# Substitutions in a minibinder against a DUF523 domain-containing protein

The binder covers a surface formed by a helix, a strand and neighbouring loops, mostly near the C-terminus of a DUF523 domain-containing protein from Sporomusaceae. Hydrophobic side chains lie along this surface, with polar and charged groups around them.

Target sequence: MQRKNKLALVSHCVLNQNSVVSPLARAGGAFHSLITVLSEWSLGIYQLPCPELIHAGMKRKPQTYEDYNTPEYDAVCREAAQRVLRDLDGFRAVGCTVSLLLGIRGSPTCSLTGVTGHLFRTLMPELQHRYPDIVMLDIPEDYIEGDCHQFHTMLRNVLRSGNY

Starting binder, 70 residues: NDEEFEKMLDFLEQFAEKAKEAGISTKKIAQFLEKGYYEARKVDPEAFAEKLQNDPEFIEMRNEIEEKLQ

Co-folded model of the target and the binder:
């Protein structure tokens, strides 16, 4: 069996909803149905670090984009992005490419649409430079494990339209 | 309402298939599908069609598809 050498990057909480502020969790553990969709195209899944968890811990309150708009949080996000990019350069050196990035719509840290989240202010331009064909999509605000079919339909259409 | 939403998604899927056949990039198709998905949740099919008819990105893609697949 041969590696496909294709990665999907996902926000930390996609694989671990325990990292989300408790009342905002949208699955008991992982978005396992989303993992299944990605696996249909043999995408390796890279879990991004969670700067909110790193900076503010498990007892944090929900906070806005502006609440996180501080030099201290920016430094946490930049360090996290640099670690991700170092890992990806290692994969790239052996022929792996990053085909997909999944963010979280409305997240102060991980939104790709509207106001770019704090992690992606650093990470997104670097990914676009290294992987100009990368597809970037947000998981919608109303995505809940068990009630997610419509997003999966859209995602499958994207994956079918490309060389995944 | 769910039936109307599914019709709008079917249109988006068919449009994406034609866009792929016309050689439009996956990145551009994905951006269009994501925008279309969110709009389809907010409006009925008449309003959805009106929004698309006035969307410069949709117009550009439609014209490219028609040119390449004629």
């Amino acid at each position: 069996m041969q590696r496909k050498n294709k990665l999907a990057l996902v926000s930390h909480c996609v694989l671990n909803q325990n990292s989300v502020v408790s009342p905002l969790a949208r699955a008991g553990g992982a978005f396992h149905s989303l993992i299944t969709v990605l696996s249909e195209w043999s995408l390796g899944i890279y879990q991004l670090p969670c700067p909110e968890l790193i900076h503010a811990g498990m007892k944090r309150k929900p906070q806005t984009y502006e609440d996180y708009n501080t030099p201290e949080y920016d430094a946490v996000c930049r360090e996290a992005a640099q670690r991700v990019l170092r890992d990806l350069d290692g994969f790239r050196a052996v022929g792996c490419t990053v085909s997909l990035l999944l963010g979280i719509r409305g997240s102060p840290t991980c939104s790709l649409t509207g106001v770019t989240g704090h992690l992606f202010r650093t990470l997104m331009p670097e990914l676009q430079h290294r992987y100009p064909d990368i597809v970037m999509l947000d998981i919608p605000e109303d995505y809940i494990e068990g009630d997610c079919h419509q997003f999966h339909t859209m995602l499958r259409n994207v994956l079918r339209s490309g060389n995944y | 309402n769910d039936e109307e939403f599914e019709k709008m998604l079917d249109f988006l899927e068919q449009f994406a298939e034609k866009a792929k056949e016309a050689g439009i990039s996956t990145k551009k198709i994905a951006q269009f599908l994501e925008k279309g998905y969110y709009e389809a949740r907010k409006v009925d099919p008449e309003a959805f069609a009106e929004k698309l008819q006035n969307d410069p990105e949709f117009i550009e893609m439609r014209n490219e598809i028609e040119e390449k697949l004629q």

Every structure here is computed, and every binding outcome is inferred from those models without any measurement. Each round makes a substitution in the parent sequence, meaning the best design so far, and compares the variant with it.

## Round 1: Ile29Thr

Q: The claim is that Ile29Thr makes a better binder than the parent sequence. Agree or disagree?

A: Disagree; it is predicted to bind worse. Ile29, in the binder's second helix, rests against target Ser161. With threonine, the binder cannot be placed reliably. The smaller, more polar side chain may cover this spot less well. Isoleucine stays.

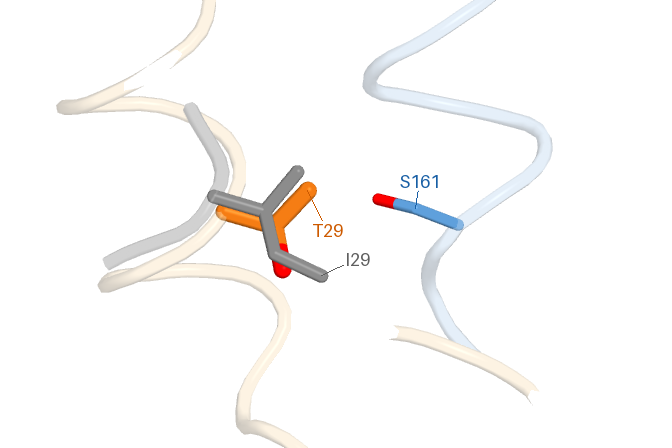
Ile29Thr beside target Ser161, with the old side chain in gray, the new one in orange and the target in blue. Each close-up shows one of several predicted models, with close polar atoms joined by dashes; the description keeps to bonds found in a majority of the models.

## Round 2: Leu33Phe

Q: True or false: Leu33Phe would boost affinity for the target.

A: False; predicted affinity drops steeply. Binder Leu33, in the second helix, nestles against Met154, Asn157 and Val158 of the target helix. The variant has no dependable bound arrangement, which suggests that a rigid ring fits poorly where a branched leucine sits comfortably. Leucine stays.

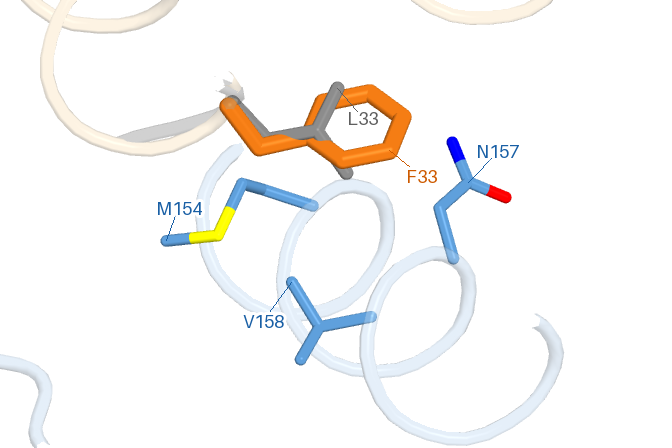
Leu33Phe with target Met154, Asn157 and Val158.

## Round 3: Ala30Leu

Q: Is Ala30Leu neutral as far as binding goes?

A: No, it is predicted to be highly detrimental. Ala30, in the binder's second helix, sets its methyl group against target Val135 and Val158, where strand and helix meet. Leucine leaves the binder's placement uncertain, probably because its bulk prevents such a close approach. Alanine is retained.

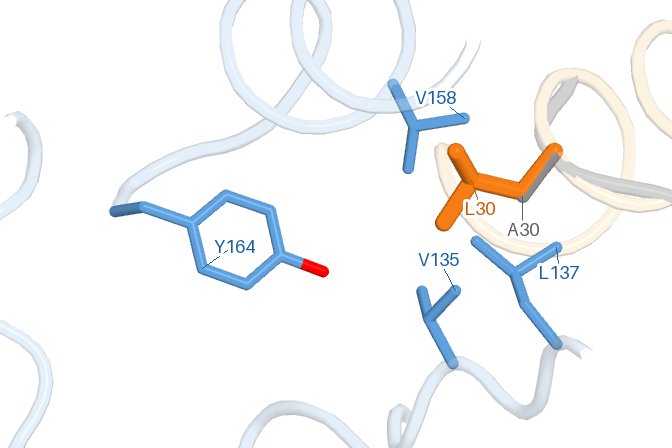
Ala30Leu, laid onto the earlier design's pose, with target Val135, Leu137, Val158 and Tyr164.

## Round 4: Tyr37Ser

Q: If we swap in Tyr37Ser, does the binder hold onto the target any differently?

A: Yes, its modelled hold is far weaker. Tyr37, further along the binder's second helix, lies against target Pro140, Gln150, Phe151 and Met154. The serine variant yields no trustworthy complex, and such a short side chain presumably leaves this largely hydrophobic patch unfilled. Tyrosine stays.

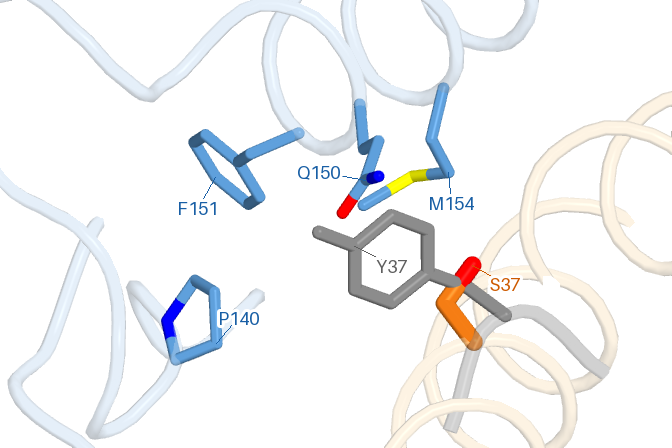
Tyr37Ser with target Pro140, Gln150, Phe151 and Met154.

## Round 5: Tyr38Ala

Q: Does Tyr38Ala compromise binding?

A: Yes, predicted binding is compromised. Binder Tyr38 leans on target Arg105 and Pro140 and hydrogen-bonds to the backbone of Asp138, whereas alanine makes no lasting contact. The neighbouring binder Tyr37 also loses touch with target Pro140, while gaining a hydrogen bond to Asn157. A looser grip around the proline probably accounts for the decline, and the substitution is dropped.

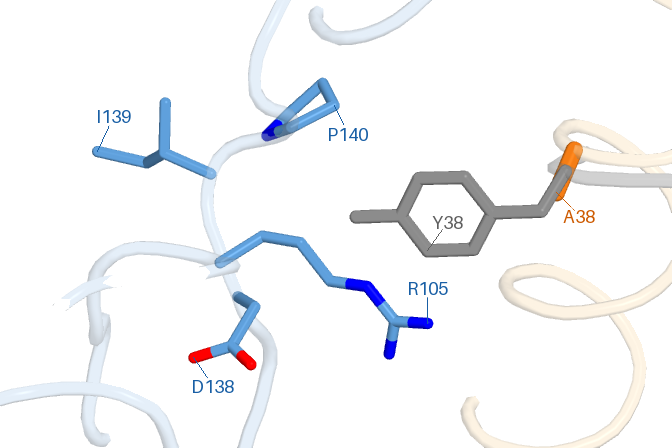
Tyr38Ala with target Arg105, Asp138, Ile139 and Pro140.

## Round 6: Arg41Lys

Q: Were the binder to carry Arg41Lys, how would it fare relative to the parent sequence?

A: Likely better, according to the prediction. Arg41, in the binder's second helix, forms a salt bridge with target Asp142 and a hydrogen bond to Gln150. Lysine keeps only the salt bridge. Its slimmer tip may be easier to accommodate, but the contacts alone do not explain the gain. Arg41Lys joins the parent sequence.

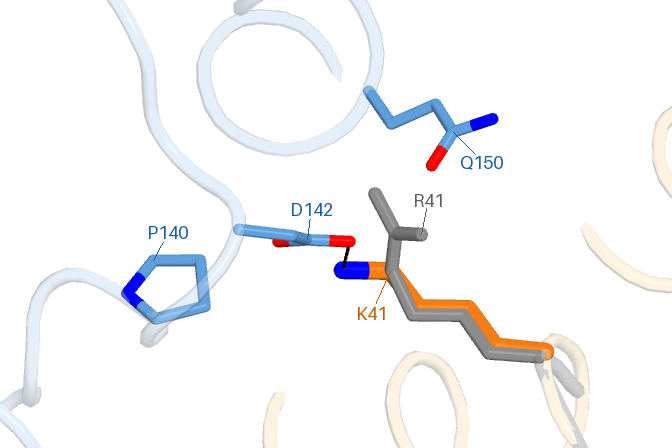
Arg41Lys with target Pro140, Asp142 and Gln150.

## Round 7: Glu6Asp

Q: The Glu6Asp variant is a better binder than the parent sequence. Agree or disagree?

A: Agree, it is computed to bind better. Glu6, in the binder's first helix, has no consistent target contact. Aspartate grazes target His149 and Gln150, and binder Leu9 settles against Gln150, as it does in the starting design. Since the charge is unchanged, the shorter side chain may be letting the helix seat more snugly. Glu6Asp is carried forward.

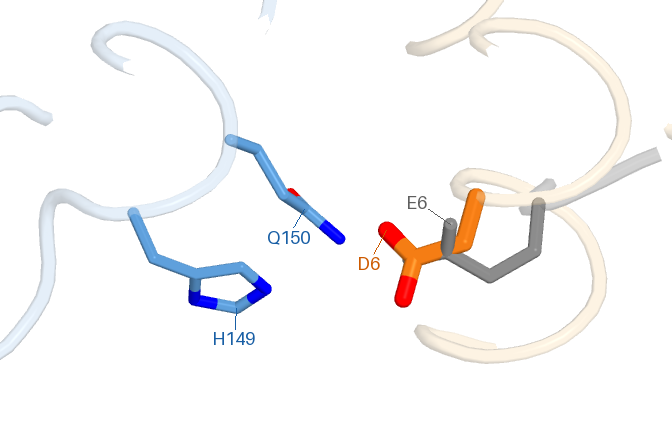
Glu6Asp with target His149 and Gln150.

## Round 8: Ala30Ser

Q: True or false: Ala30Ser would raise the binder's affinity.

A: False; predicted affinity goes down. Serine touches target Val135 and Val158 just as alanine does. A plausible cost is burying a hydroxyl between side chains that cannot hydrogen-bond to it. Together with Ala30Leu, this suggests that the position needs to be both small and nonpolar. Alanine stays.

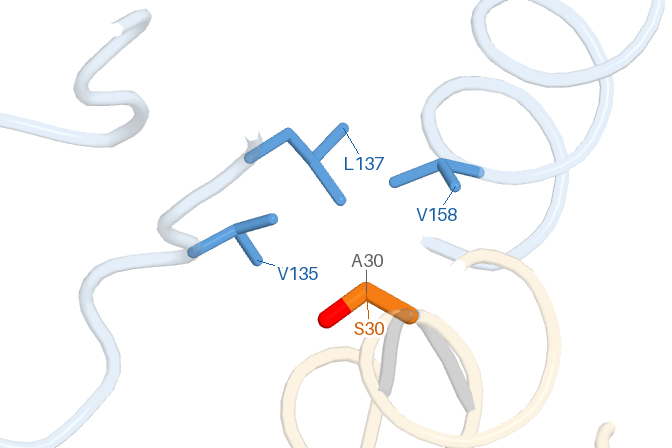
Ala30Ser with target Val135, Leu137 and Val158.

## Round 9: Leu33Phe

Q: Is Leu33Phe neutral in a parent sequence that now carries Asp6 and Lys41?

A: No, it is again predicted to be strongly detrimental. This time phenylalanine is modelled against target Met154, Asn157 and Val158, the same partners that leucine has. The identity of the contacts therefore does not explain the loss, and a mismatch in shape is the likelier cause. Leucine is kept.

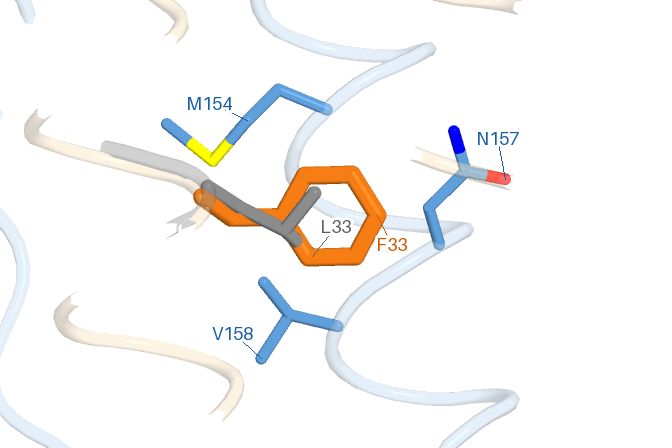
Leu33Phe beside target Met154, Asn157 and Val158.

## Round 10: Tyr37Trp

Q: With Tyr37Trp swapped in, does the binder hold on any differently?

A: Yes, it is expected to lose much of its hold. Tryptophan still meets target Pro140, Gln150, Phe151 and Met154, but binder Ala30 loses contact with target Val135. The larger ring may wedge the second helix away from the surface. With serine also faring badly, the site seems to suit a ring of tyrosine's size, and tyrosine stays.

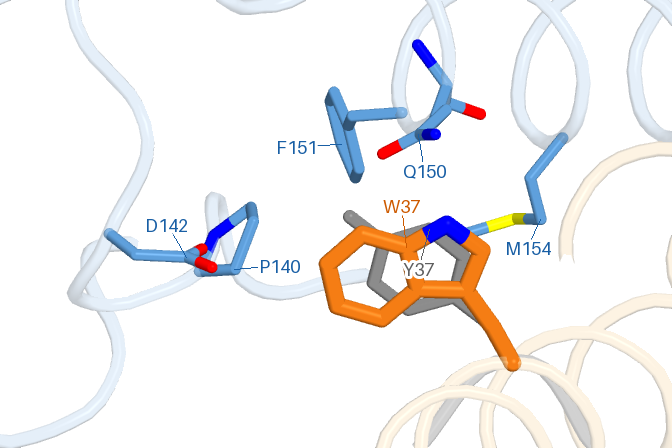
Tyr37Trp with target Pro140, Asp142, Gln150, Phe151 and Met154.

## Round 11: Lys27Asp

Q: Is binding compromised by Lys27Asp?

A: Yes, computed binding is weaker. Lys27, early in the binder's second helix, hydrogen-bonds to the backbone of target Pro132. Aspartate only brushes target Ile134 and Val135. Its side chain is shorter and cannot donate a hydrogen bond to a backbone carbonyl, which probably explains the loss. Lysine is retained.

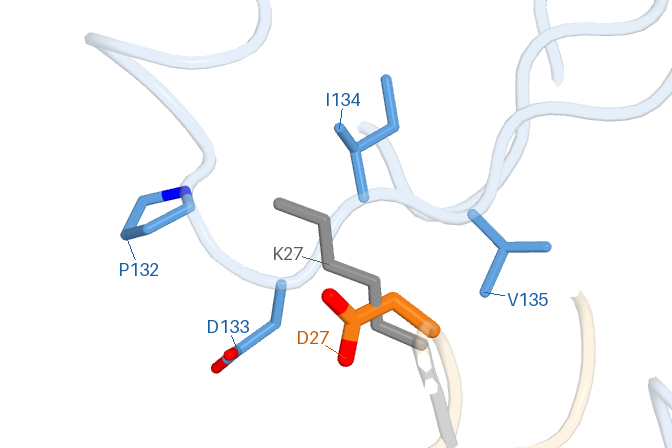
Lys27Asp with target Pro132, Asp133, Ile134 and Val135.

## Round 12: Glu34Trp

Q: How would a binder carrying Glu34Trp fare next to the parent sequence?

A: Far worse, by prediction. Glu34, in the binder's second helix, lies along target Leu137 and hydrogen-bonds to the backbone of Asp138. With tryptophan, no convincing bound position emerges. The bulky indole may simply lack room beside the target strand. The parent sequence is unchanged.

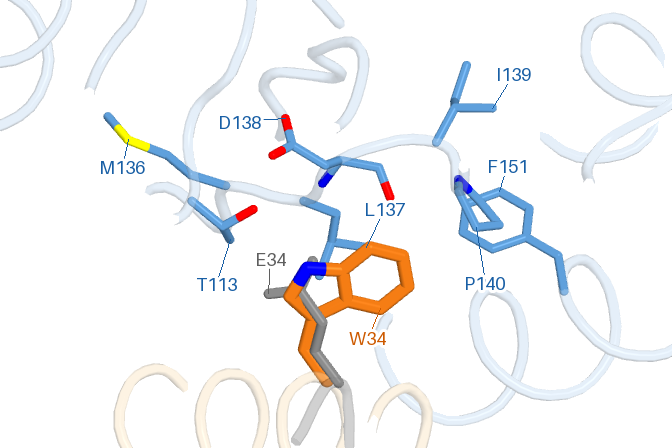
Glu34Trp with target residues including Thr113, Met136, Leu137 and Asp138.

## Round 13: Phe5Met

Q: Suppose someone claims that Phe5Met improves on the parent sequence. Agree or disagree?

A: Agree, modelled binding is better. At this position in the binder's first helix, both phenylalanine and methionine rest against target Gln150. Flexible methionine might mould to the glutamine more easily than a rigid ring, although the unchanged contact offers no direct explanation. Phe5Met enters the parent sequence.

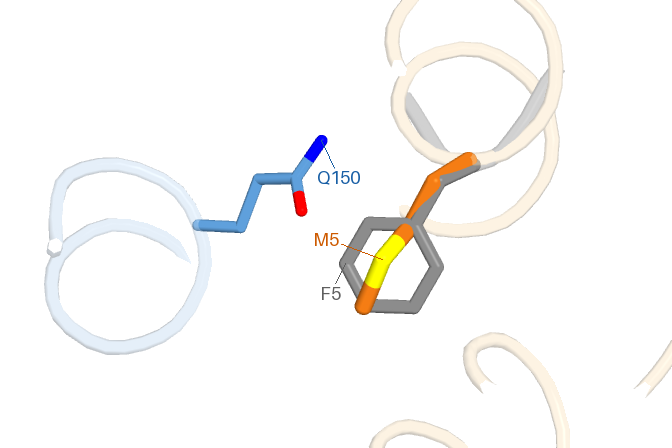
Phe5Met with target Gln150.

## Round 14: Glu34Ser

Q: True or false: Glu34Ser would increase affinity.

A: False; predicted affinity stays about level. Serine gives up glutamate's hydrogen bond to the backbone of target Asp138 and only skims Leu137 and Met154. Glutamate's contacts thus appear to bring little net benefit, which points to bulk as the trouble with tryptophan here. The parent sequence keeps Glu34.

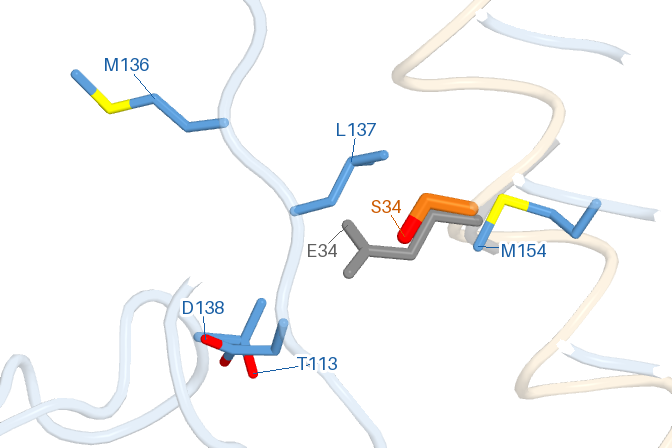
Glu34Ser with target Thr113, Met136, Leu137, Asp138 and Met154.

## Round 15: Asp2Lys

Q: Is Asp2Lys a neutral change for binding?

A: Yes, it is predicted to be about neutral. Asp2, at the start of the binder's first helix, makes only glancing contact with target Gln150. Lysine forms a salt bridge with target Asp147, and its backbone hydrogen-bonds to Gln150. Such bonds may be worth little at a helix end, where fraying and competition from water are common. Asp2 stays.

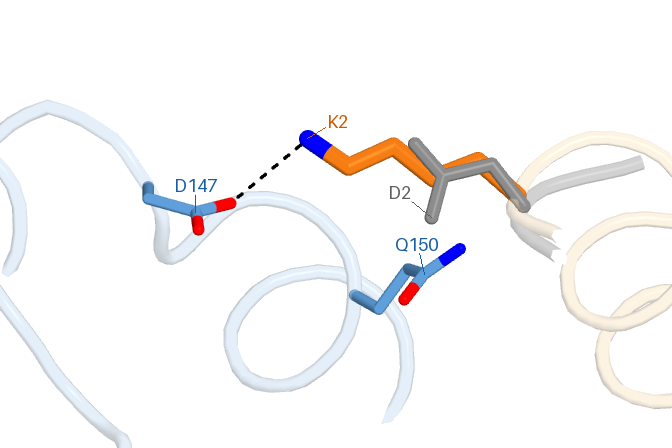
Asp2Lys with target Asp147 and Gln150.

## Round 16: Glu13Gly

Q: If we introduce Glu13Gly, does the binder's hold change?

A: Yes, it is predicted to hold on better. Glu13, in the binder's first helix, sits against target Asn157 and forms a salt bridge with Arg160. Glycine loses the bridge and scarcely reaches Asn157, but the backbone of binder Leu9 gains a hydrogen bond to that asparagine. Removing the side chain may allow a closer fit that outweighs both the lost bridge and glycine's usual cost in a helix. Glu13Gly is carried forward.

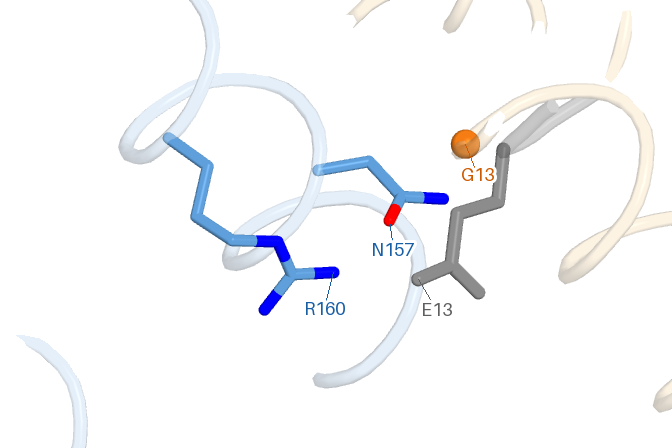
Glu13Gly with target Asn157 and Arg160.

## Round 17: Thr26Tyr

Q: Does Thr26Tyr compromise binding?

A: No, predicted binding is essentially intact. Thr26, in the binder's second helix, hydrogen-bonds to the backbone of target Ser161 and touches Gly162 and Tyr164. Tyrosine instead hydrogen-bonds to target Tyr164 and the Ser99 backbone, and lies against Ser99, Val135, Val158 and Gly162.

Elsewhere, binder Glu17 meets target Arg160 and binder Tyr38 gains a hydrogen bond to target Arg105, while binder Glu34 loses its bond to the target's Asp138 backbone. The gains and losses apparently cancel, and Thr26 stays.

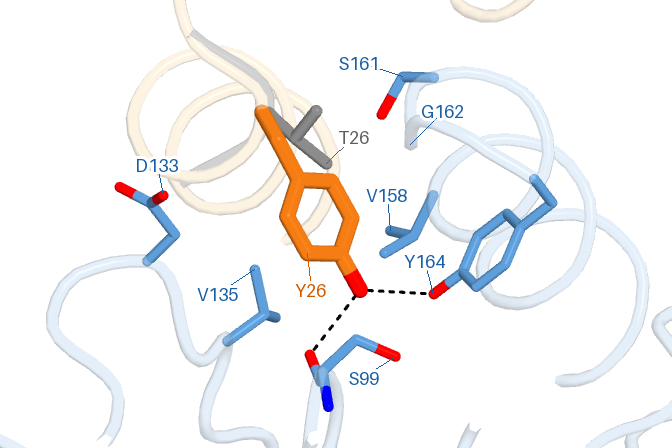
Thr26Tyr with target residues including Ser99, Val135, Val158, Ser161, Gly162 and Tyr164.

## The design with Phe5Met, Glu6Asp, Glu13Gly and Arg41Lys

The best design overall carries these four substitutions. It is predicted to bind far better than the starting binder, and its interface is modelled with confidence.

Final sequence: NDEEMDKMLDFLGQFAEKAKEAGISTKKIAQFLEKGYYEAKKVDPEAFAEKLQNDPEFIEMRNEIEEKLQ

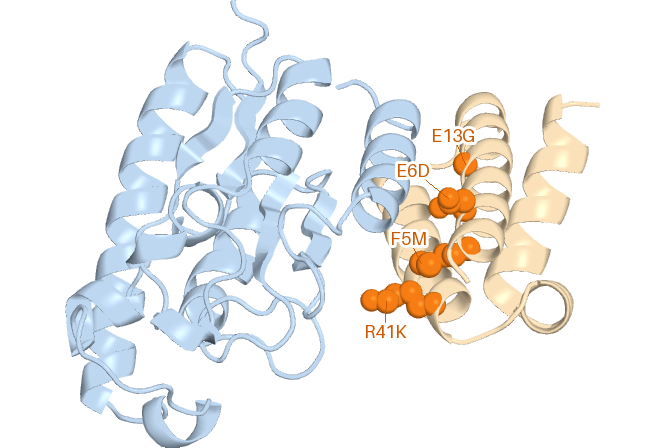
The whole final complex, with the target in pale blue, the binder in pale orange and the side chains that differ from the start as orange spheres.

## What this target wants from a binder

The predictions favor a closely fitted second helix as the core of the interface. That means a small, nonpolar Ala30 against target Val135 and Val158, an aliphatic Leu33 on the target helix, and Tyr37 and Tyr38 around target Pro140. Beside target Ser161, the binder's Ile29 is preferred to threonine.

At the edges, they favor Lys27 reaching the backbone of target Pro132 and Lys41 pairing with target Asp142. On the binder's first helix, smaller or more pliable residues do better: Met5 against target Gln150, Asp6 hydrogen-bonding to His149 and Gln150 in the final model, and Gly13 near target Asn157. Binder positions 2, 26 and 34 tolerate lysine, tyrosine and serine respectively, with no predicted gain even where new contacts appear.

The predictions weigh most heavily against added bulk at binder positions 30, 33, 34 and 37, and against shrinking Tyr37 to serine. They also disfavor removing the Tyr38 ring, putting a hydroxyl at position 29 or 30, and replacing Lys27 with aspartate.